# Mutations in a minibinder against a Paenibacillus DUF1878 protein

The binder covers a mostly helical surface of a DUF1878 domain-containing protein from Paenibacillus, where a strip of leucines and isoleucines runs between charged residues. All structures and binding outcomes here are computed, not measured.

Target: MEDLQNKVDRLEFYIGLLRNIAQSPDEFALLDWVIANHLDEHTYEQLMSILKEANQYLISRKETGDGEVMSVHDLSVQLLEVLERNNIPHPERQTKHVIRSAARLPGFLLFDYYVEQL

Starting binder, 89 residues: MSEEERRRRLEIILRILFRIIAALGADDEGLRREIIREIREFFRYLGHLFDDDGVVTAEEIVEALAELLESGEITEEEYEEVLRELRRR

A model of the two together, with the target as the first chain:
């Protein structure tokens, strides 16, 4: 059973996410998914770290005209590991959903590169 | 923002808030009441998002709750519970 402090921490985290969702629900579909799957802030930060790293390689390649980017396979494997550790049902399908939802986030326009390969 | 988009966003927000209540408050009535009170504070913020100087009115909230009740997305008990907390001082 989750203790009271952890529930309060999750509440504060979810209210924070909801502020973004209320501003632009279509852009922040990923945050809705986080709440729907009862994820805590630590797990959310793990997912965002992976997504932000992948995005940074895409931005850098666009800015410099060359350079390596994370492959869709490597991105998917890293996300899948997080989803599996958190017992997300249908984690392979949900990994694709996470990538598609991430492409809607502000600053993630280049993620269409991954979405097109799914 | 159009009235239709404002209502659509309010319904989305309420759906998520009921998910939060269910996820965190299912077995603790005291915590459940605190979650609903935090929702009241969030509505002040939400009014700011919808209108530059506006407040989400009680009438708007009741209309959105009624739509969720009629669609079967919330129960009558959930509907009445939120109404009671919104009416508290």
């Amino acid at each position: 059973m989750e203790d009271l402090q952890n529930k309060v921490d999750r509440l504060e985290f979810y209210i924070g996410l909801l502020r973004n969702i209320a501003q632009s629900p279509d852009e922040f579909a990923l945050l809705d998914w986080v709440i729907a799957n009862h994820l805590d802030e630590h797990t959310y930060e793990q997912l965002m770290s992976i997504l932000k790293e992948a995005n940074q390689y895409l931005i850098s390649r666009k800015e410099t005209g060359d350079g390596e980017v994370m492959s869709v396979h490597d991105l998917s494997v890293q996300l899948l590991e997080v989803l599996e550790r958190n017992n997300i049902p249908h984690p392979e399908r949900q990994t694709k959903h996470v990538i598609r939802s991430a492409a809607r986030l502000p600053g993630f326009l280049l993620f269409d590169y991954y979405v097109e390969q799914l | 923002m159009s009235e239709e988009e404002r209502r659509r966003r309010l319904e989305i927000i309420l759906r998520i808030l009921f998910r939060i209540i269910a996820a965190l408050g299912a077995d603790d009535e005291g915590l459940r009441r605190e979650i609903i009170r935090e929702i009241r504070e969030f509505f002040r913020y939400l009014g700011h998002l919808f209108d530059d100087d506006g407040v989400v009115t009680a009438e708007e909230i009741v209309e959105a709750l009624a739509e969720l009740l009629e669609s079967g997305e919330i129960t009558e008990e959930e509907y009445e519970e939120v109404l009671r907390e919104l009416r508290r001082r």

Binder helix 1 lays Ile13, Ile16, Leu17, Ile20 and Leu24 along the strip, which includes target Leu11, Leu18, Ile21 and Ile35. Helix 2 lies alongside, covering the target from Leu4 to Gln23. Each trial mutates the working design, the best binder so far.

## Trial 1: R9Q

The R9Q variant is predicted to bind far worse than the starting design. Binder Arg9, in helix 1, hydrogen-bonds to the backbone of target Gln23 and rests against Pro25. The shorter glutamine may lack that reach, but the variant cannot be placed reliably.

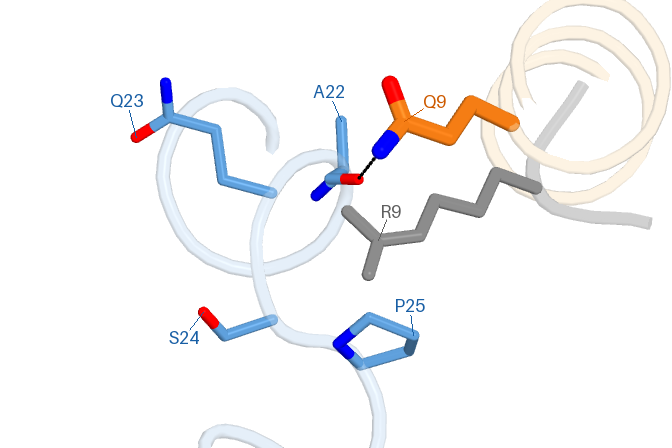
R9Q near target Gln23 and Pro25, with the old side chain gray, the new one orange and target residues blue. These views use one predicted model apiece and draw its polar contacts as dashes; the discussion ignores those that don't recur across predictions.

## Trial 2: R9H+E38Q

Introduced into the binder, R9H+E38Q lowers predicted affinity. His9 still meets target Pro25 but loses the backbone hydrogen bond, and binder Arg8 loses its salt bridge to target Asp26. Closer contact between Gln38 in helix 2 and target Leu11 apparently does not compensate.

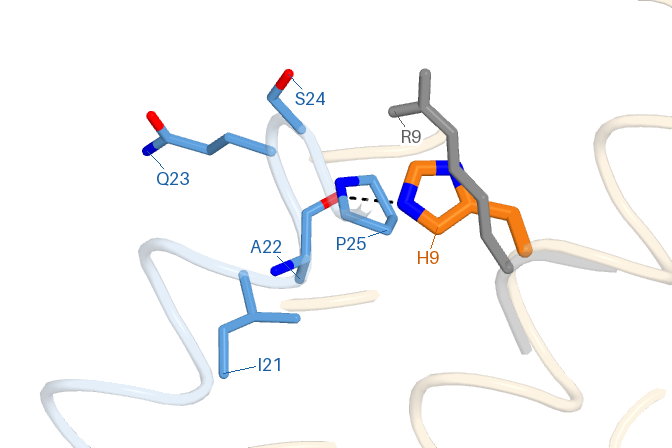
R9H near target Gln23 and Pro25.

## Trial 3: R9Y+I16F

For R9Y+I16F, we expect much weaker binding than the working design's. No dependable complex emerges. Binder Ile16 normally sits among target Leu18, Ile21, Asp32 and Ile35, where a ring may be too bulky, although losing binder Arg9 could be enough.

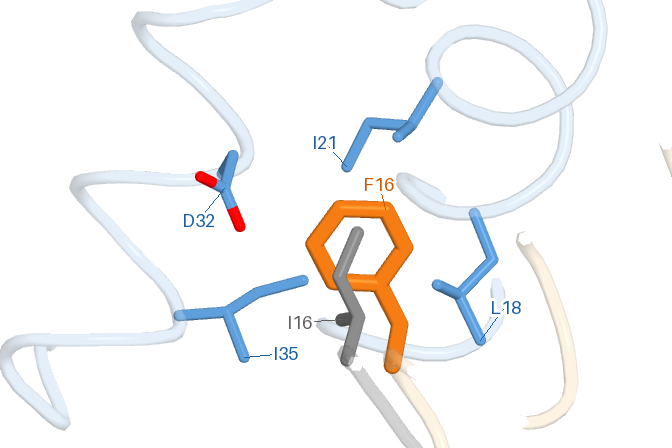
I16F among target Leu18, Ile21, Asp32 and Ile35.

## Trial 4: E34R+F50W

The E34R+F50W variant is predicted to bind far better and becomes the working design. Neither helix 2 position previously holds a stable contact. Arg34 now forms a salt bridge with target Glu12, while Trp50 grazes target Ala22. Replacing a like charge with an opposite one plausibly helps, but neither mutation is tested alone.

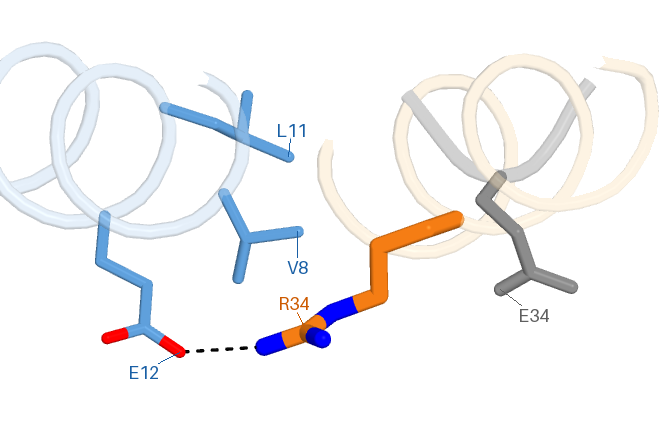
E34R near target Val8, Leu11 and Glu12.

## Trial 5: A23G+L24V

Together, A23G+L24V sharply reduces computed affinity. At the end of binder helix 1, Ala23 touches target His38, and Leu24 lies against target Lys7, Arg10 and Leu11. The smaller replacements make only backbone hydrogen bonds to Lys7, and the lost packing seems to outweigh new contacts along helix 2.

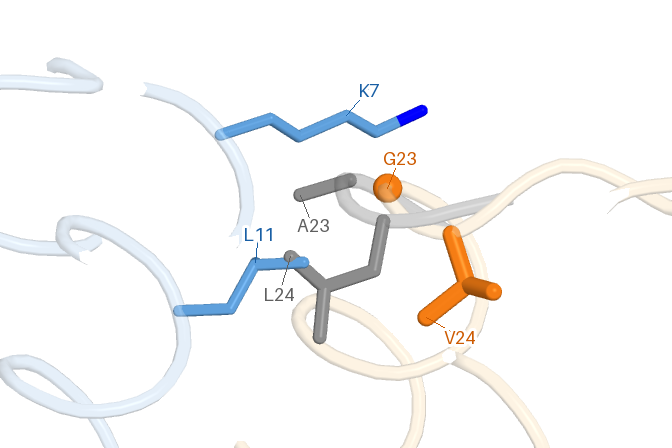
A23G+L24V near target Lys7 and Leu11, with the old binder superposed on the new pose.

## Trial 6: R19Y+L46I

With R19Y+L46I, expected binding is much weaker, and the binder's placement is uncertain. In the working design, Arg19 of helix 1 pairs with target Asp32 and touches Ala36, while Leu46 of helix 2 only brushes target Ala22. Losing the positive charge is a likely cause, though not isolated here.

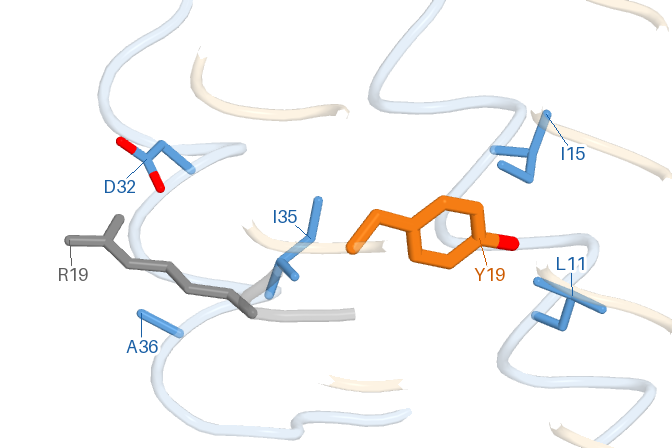
R19Y superposed on the earlier pose, near target Asp32 and Ala36.

## Trial 7: R9E+F42Y

The R9E+F42Y variant is modelled as binding far worse, with no trustworthy arrangement on the target. Glutamate cannot donate binder Arg9's hydrogen bond, and tyrosine adds a hydroxyl where Phe42 of helix 2 meets target Leu18 and Arg19. Either could contribute.

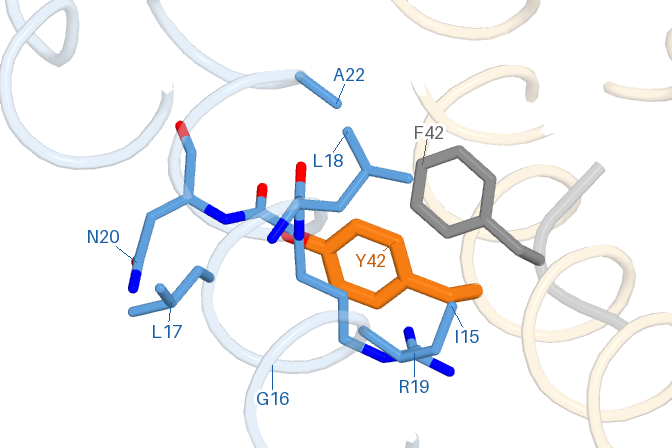
F42Y superposed on the earlier pose, near target Leu18 and Arg19.

## Trial 8: F42T+Y45F

Introduced into helix 2, F42T+Y45F severely compromises predicted affinity. Thr42 gives up the ring's contacts with target Leu18 and Arg19 and scarcely reaches Ile15. Phe45 stays against target Arg19 but lacks the hydroxyl that bonds to target Gln23. Both losses may matter.

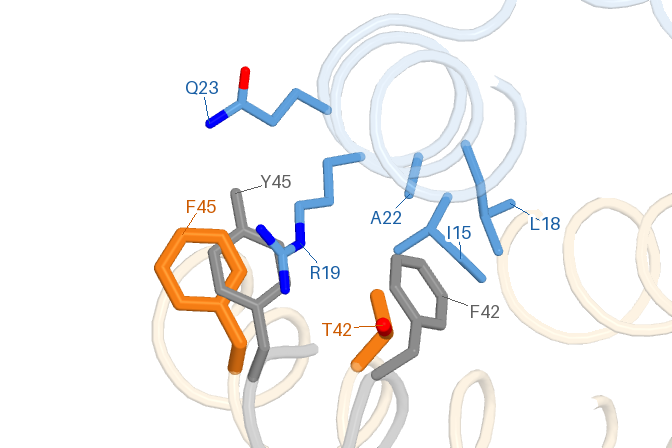
F42T+Y45F near target Ile15, Leu18, Arg19 and Gln23.

## Trial 9: R15E

For R15E, we expect far weaker binding. Arg15, in helix 1 of the working design, forms a salt bridge with target Asp32. The variant has no reliable bound structure, but glutamate would remove that attraction and probably repel the aspartate.

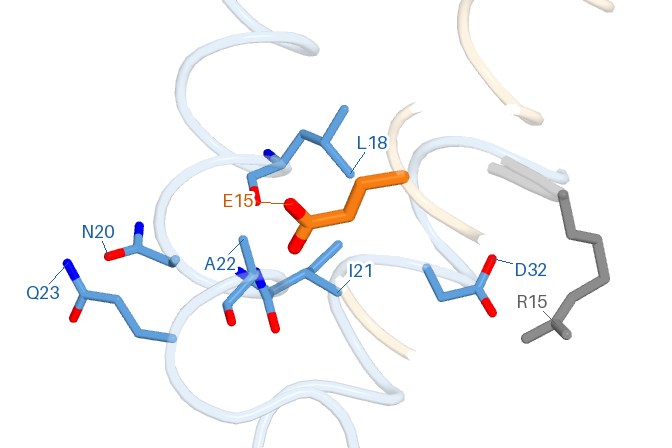
R15E superposed on the earlier pose, near target Ile21 and Asp32.

## Trial 10: I16M+L24F

The I16M+L24F variant is predicted to bind much worse and finds no convincing position. Binder Ile16 normally fits between target Leu18 and Ile35, and binder Leu24 beside target Leu11. Flexible methionine and broad phenylalanine remain hydrophobic, suggesting that shape matters at one or both sites.

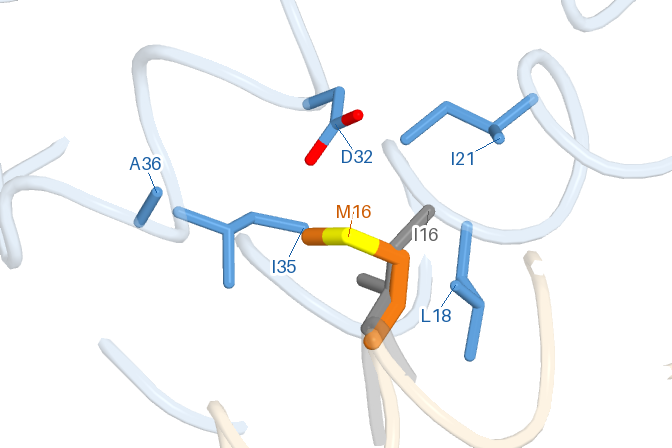
I16M among target Leu18, Ile21, Asp32 and Ile35.

## Trial 11: A23Q

Introduced alone, A23Q improves predicted affinity and joins E34R+F50W in the working design. Binder Ala23 touches target His38 and bonds to Arg10 through its own backbone. Glutamine keeps both partners and adds a hydrogen bond to the backbone of target Ile35. Its long, polar side chain appears to bridge this edge of the site, although binder Ile20 loses contact with that isoleucine.

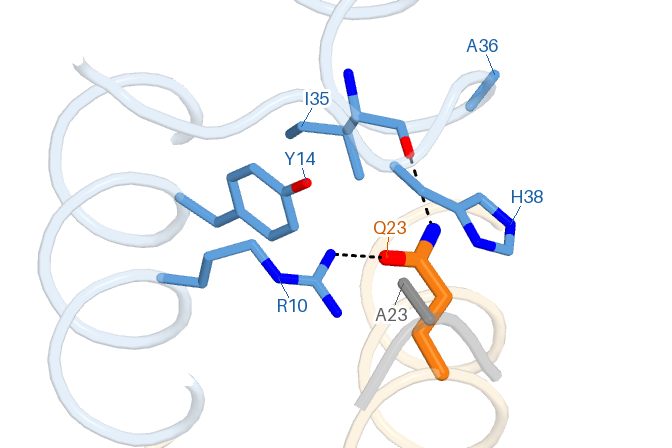
A23Q near target Arg10, Ile35 and His38.

## Trial 12: L31A+E38T

For L31A+E38T, expected binding is weaker than the new working design's. In helix 2, Ala31 loses leucine's contacts with target Leu4 and Lys7, while Thr38 sits more closely against target Leu11 and Ile15. Binder Arg34 also parts from target Glu12, and binder Ile13 from target Leu18. These losses probably exceed the gain.

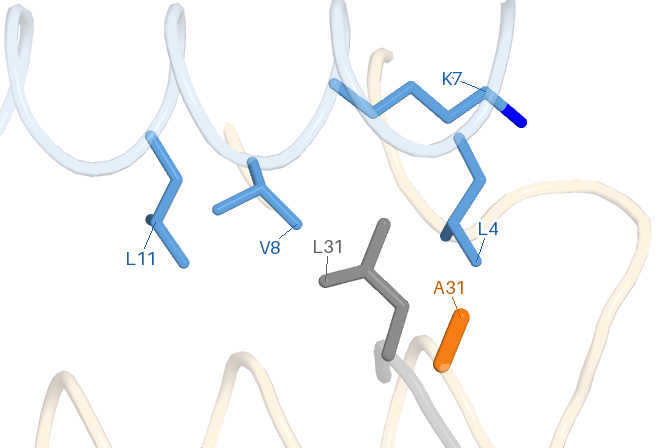
L31A near target Leu4 and Lys7.

## Trial 13: D28I

The D28I variant is predicted to bind worse. Binder Asp28, in the loop between helices 1 and 2, only skims target Leu4, and isoleucine lightly touches Leu4 and Lys7. These contacts do not explain the decline.

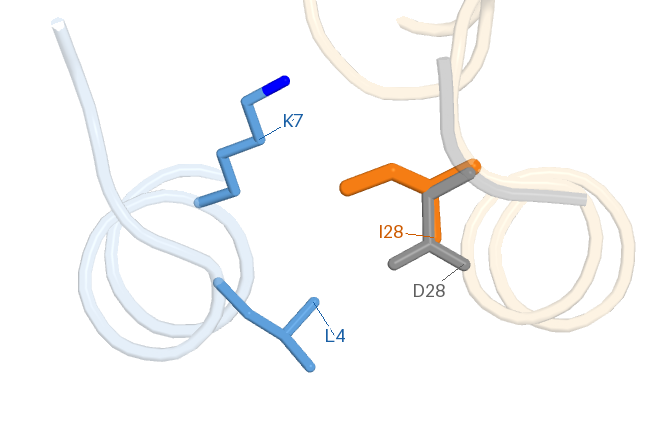
D28I near target Leu4 and Lys7.

## Trial 14: R19I+E78Q

Combined, R19I+E78Q greatly lowers modelled affinity. Ile19 trades the salt bridge with target Asp32 for contact with target Ile35, and binder Ile13 and Leu17 leave target Leu18. Position 78, in helix 4, has no lasting contact before or after, so R19I is the likelier cause.

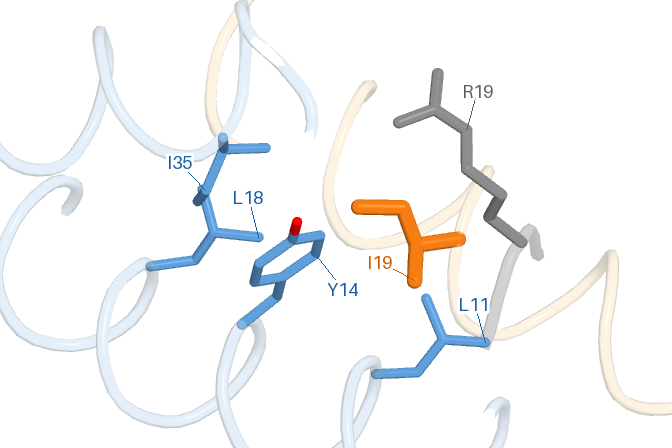
R19I near target Leu18 and Ile35, with the old binder superposed on the new pose.

## Trial 15: D28E

With D28E, we expect weaker binding. The longer loop residue gains a salt bridge to target Lys7, but binder Leu24 loses that lysine. Binder Gln23 picks up target Lys7 and Leu11 while releasing the backbone of target Ile35. The new ion pair may come at the cost of a better arrangement nearby.

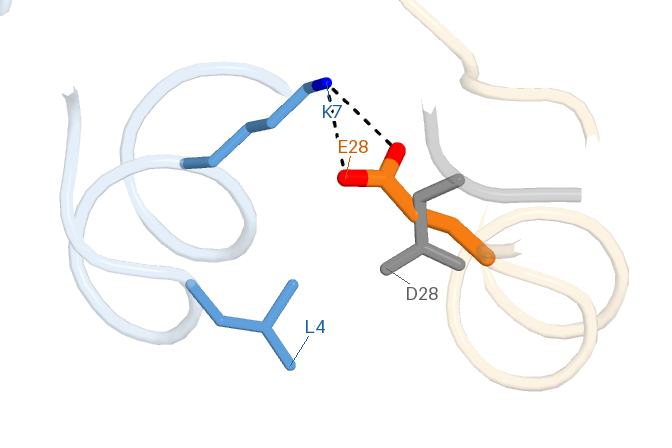
D28E near target Leu4 and Lys7.

## Trial 16: R19I+Y45W

The R19I+Y45W variant is predicted to bind far worse, and its bound geometry is unresolved. Isoleucine cannot pair with target Asp32, and tryptophan enlarges the ring lying against target Arg19. Their effects cannot be separated.

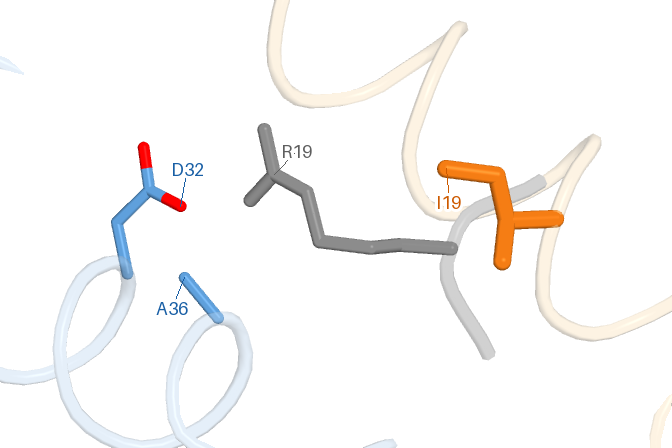
R19I superposed on the earlier pose, near target Asp32 and Ala36.

## Trial 17: R19V

By itself, R19V causes a large drop in computed affinity. Valine holds neither target Asp32 nor Ala36, and binder Ile12 slips off target Pro25. This isolates the importance of binder Arg19 and suggests, consistent with the tyrosine and isoleucine variants, that the site needs length and positive charge.

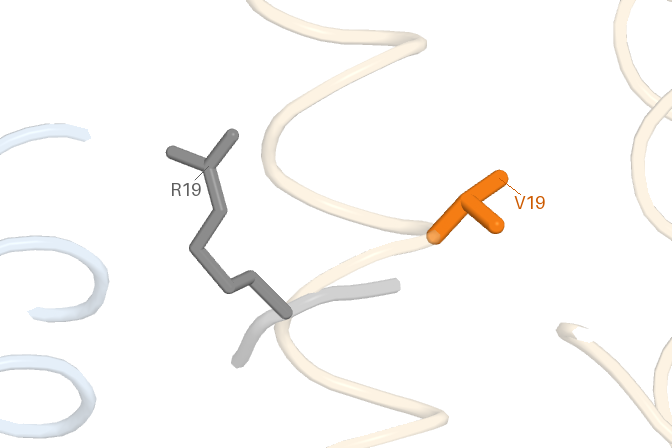
R19V, with the old binder superposed on the new pose.

## Trial 18: L24W

For L24W, expected binding is much weaker. Tryptophan keeps target Lys7 and Arg10 but exchanges Leu11 for Tyr14. Although binder Ile13 and Ile20 gain contacts, leucine's fit against target Leu11 seems more valuable, in line with the valine and phenylalanine variants.

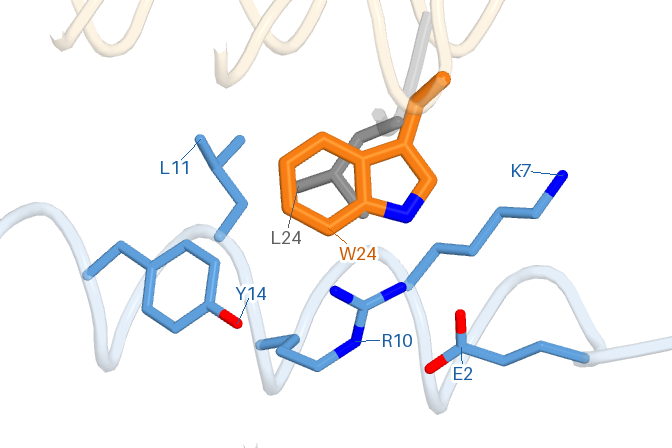
L24W near target Lys7, Arg10, Leu11 and Tyr14.

## The final design and what the target wants

The best design carries A23Q+E34R+F50W and is predicted to bind far better than the start, with a confidently modelled interface.

Final binder: MSEEERRRRLEIILRILFRIIAQLGADDEGLRRRIIREIREFFRYLGHLWDDDGVVTAEEIVEALAELLESGEITEEEYEEVLRELRRR

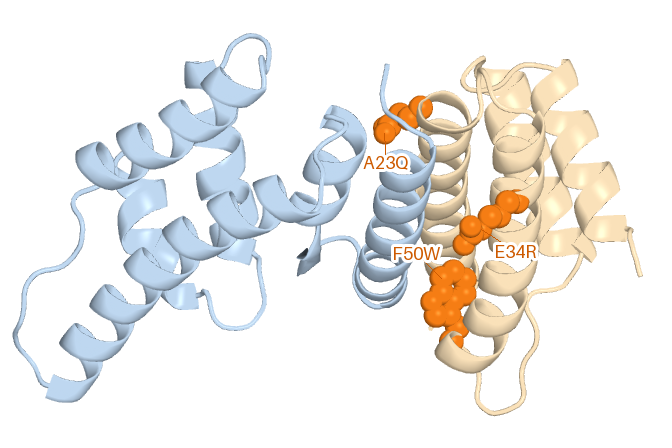
The final complex, with the target pale blue, the binder pale orange and the A23Q+E34R+F50W side chains as orange spheres.

The predictions favor a closely fitted hydrophobic center. Binder Ile13, Ile16, Leu17, Ile20 and Leu24 supply branched aliphatic side chains, while Leu31 and the rings of Phe42 and Tyr45 extend the coverage along helix 2.

Around that center, they favor long side chains with specific polar partners. Binder Arg19, and apparently Arg15, complement target Asp32, while binder Arg8 pairs with target Asp26. Binder Arg9 and Gln23 reach the target backbone at Gln23 and Ile35, respectively. Binder Arg34 and Trp50 are favored as a pair, and in the final complex they engage target Glu12 and the backbone of target Ala22.

The predictions argue against removing the positive charge at binder positions 9, 15 or 19, or resizing Leu24. Paired mutations also suggest caution in reshaping binder Ile16 or shrinking Leu31 and Phe42. An added contact, even a salt bridge from binder position 28, is not necessarily favorable when it displaces existing ones.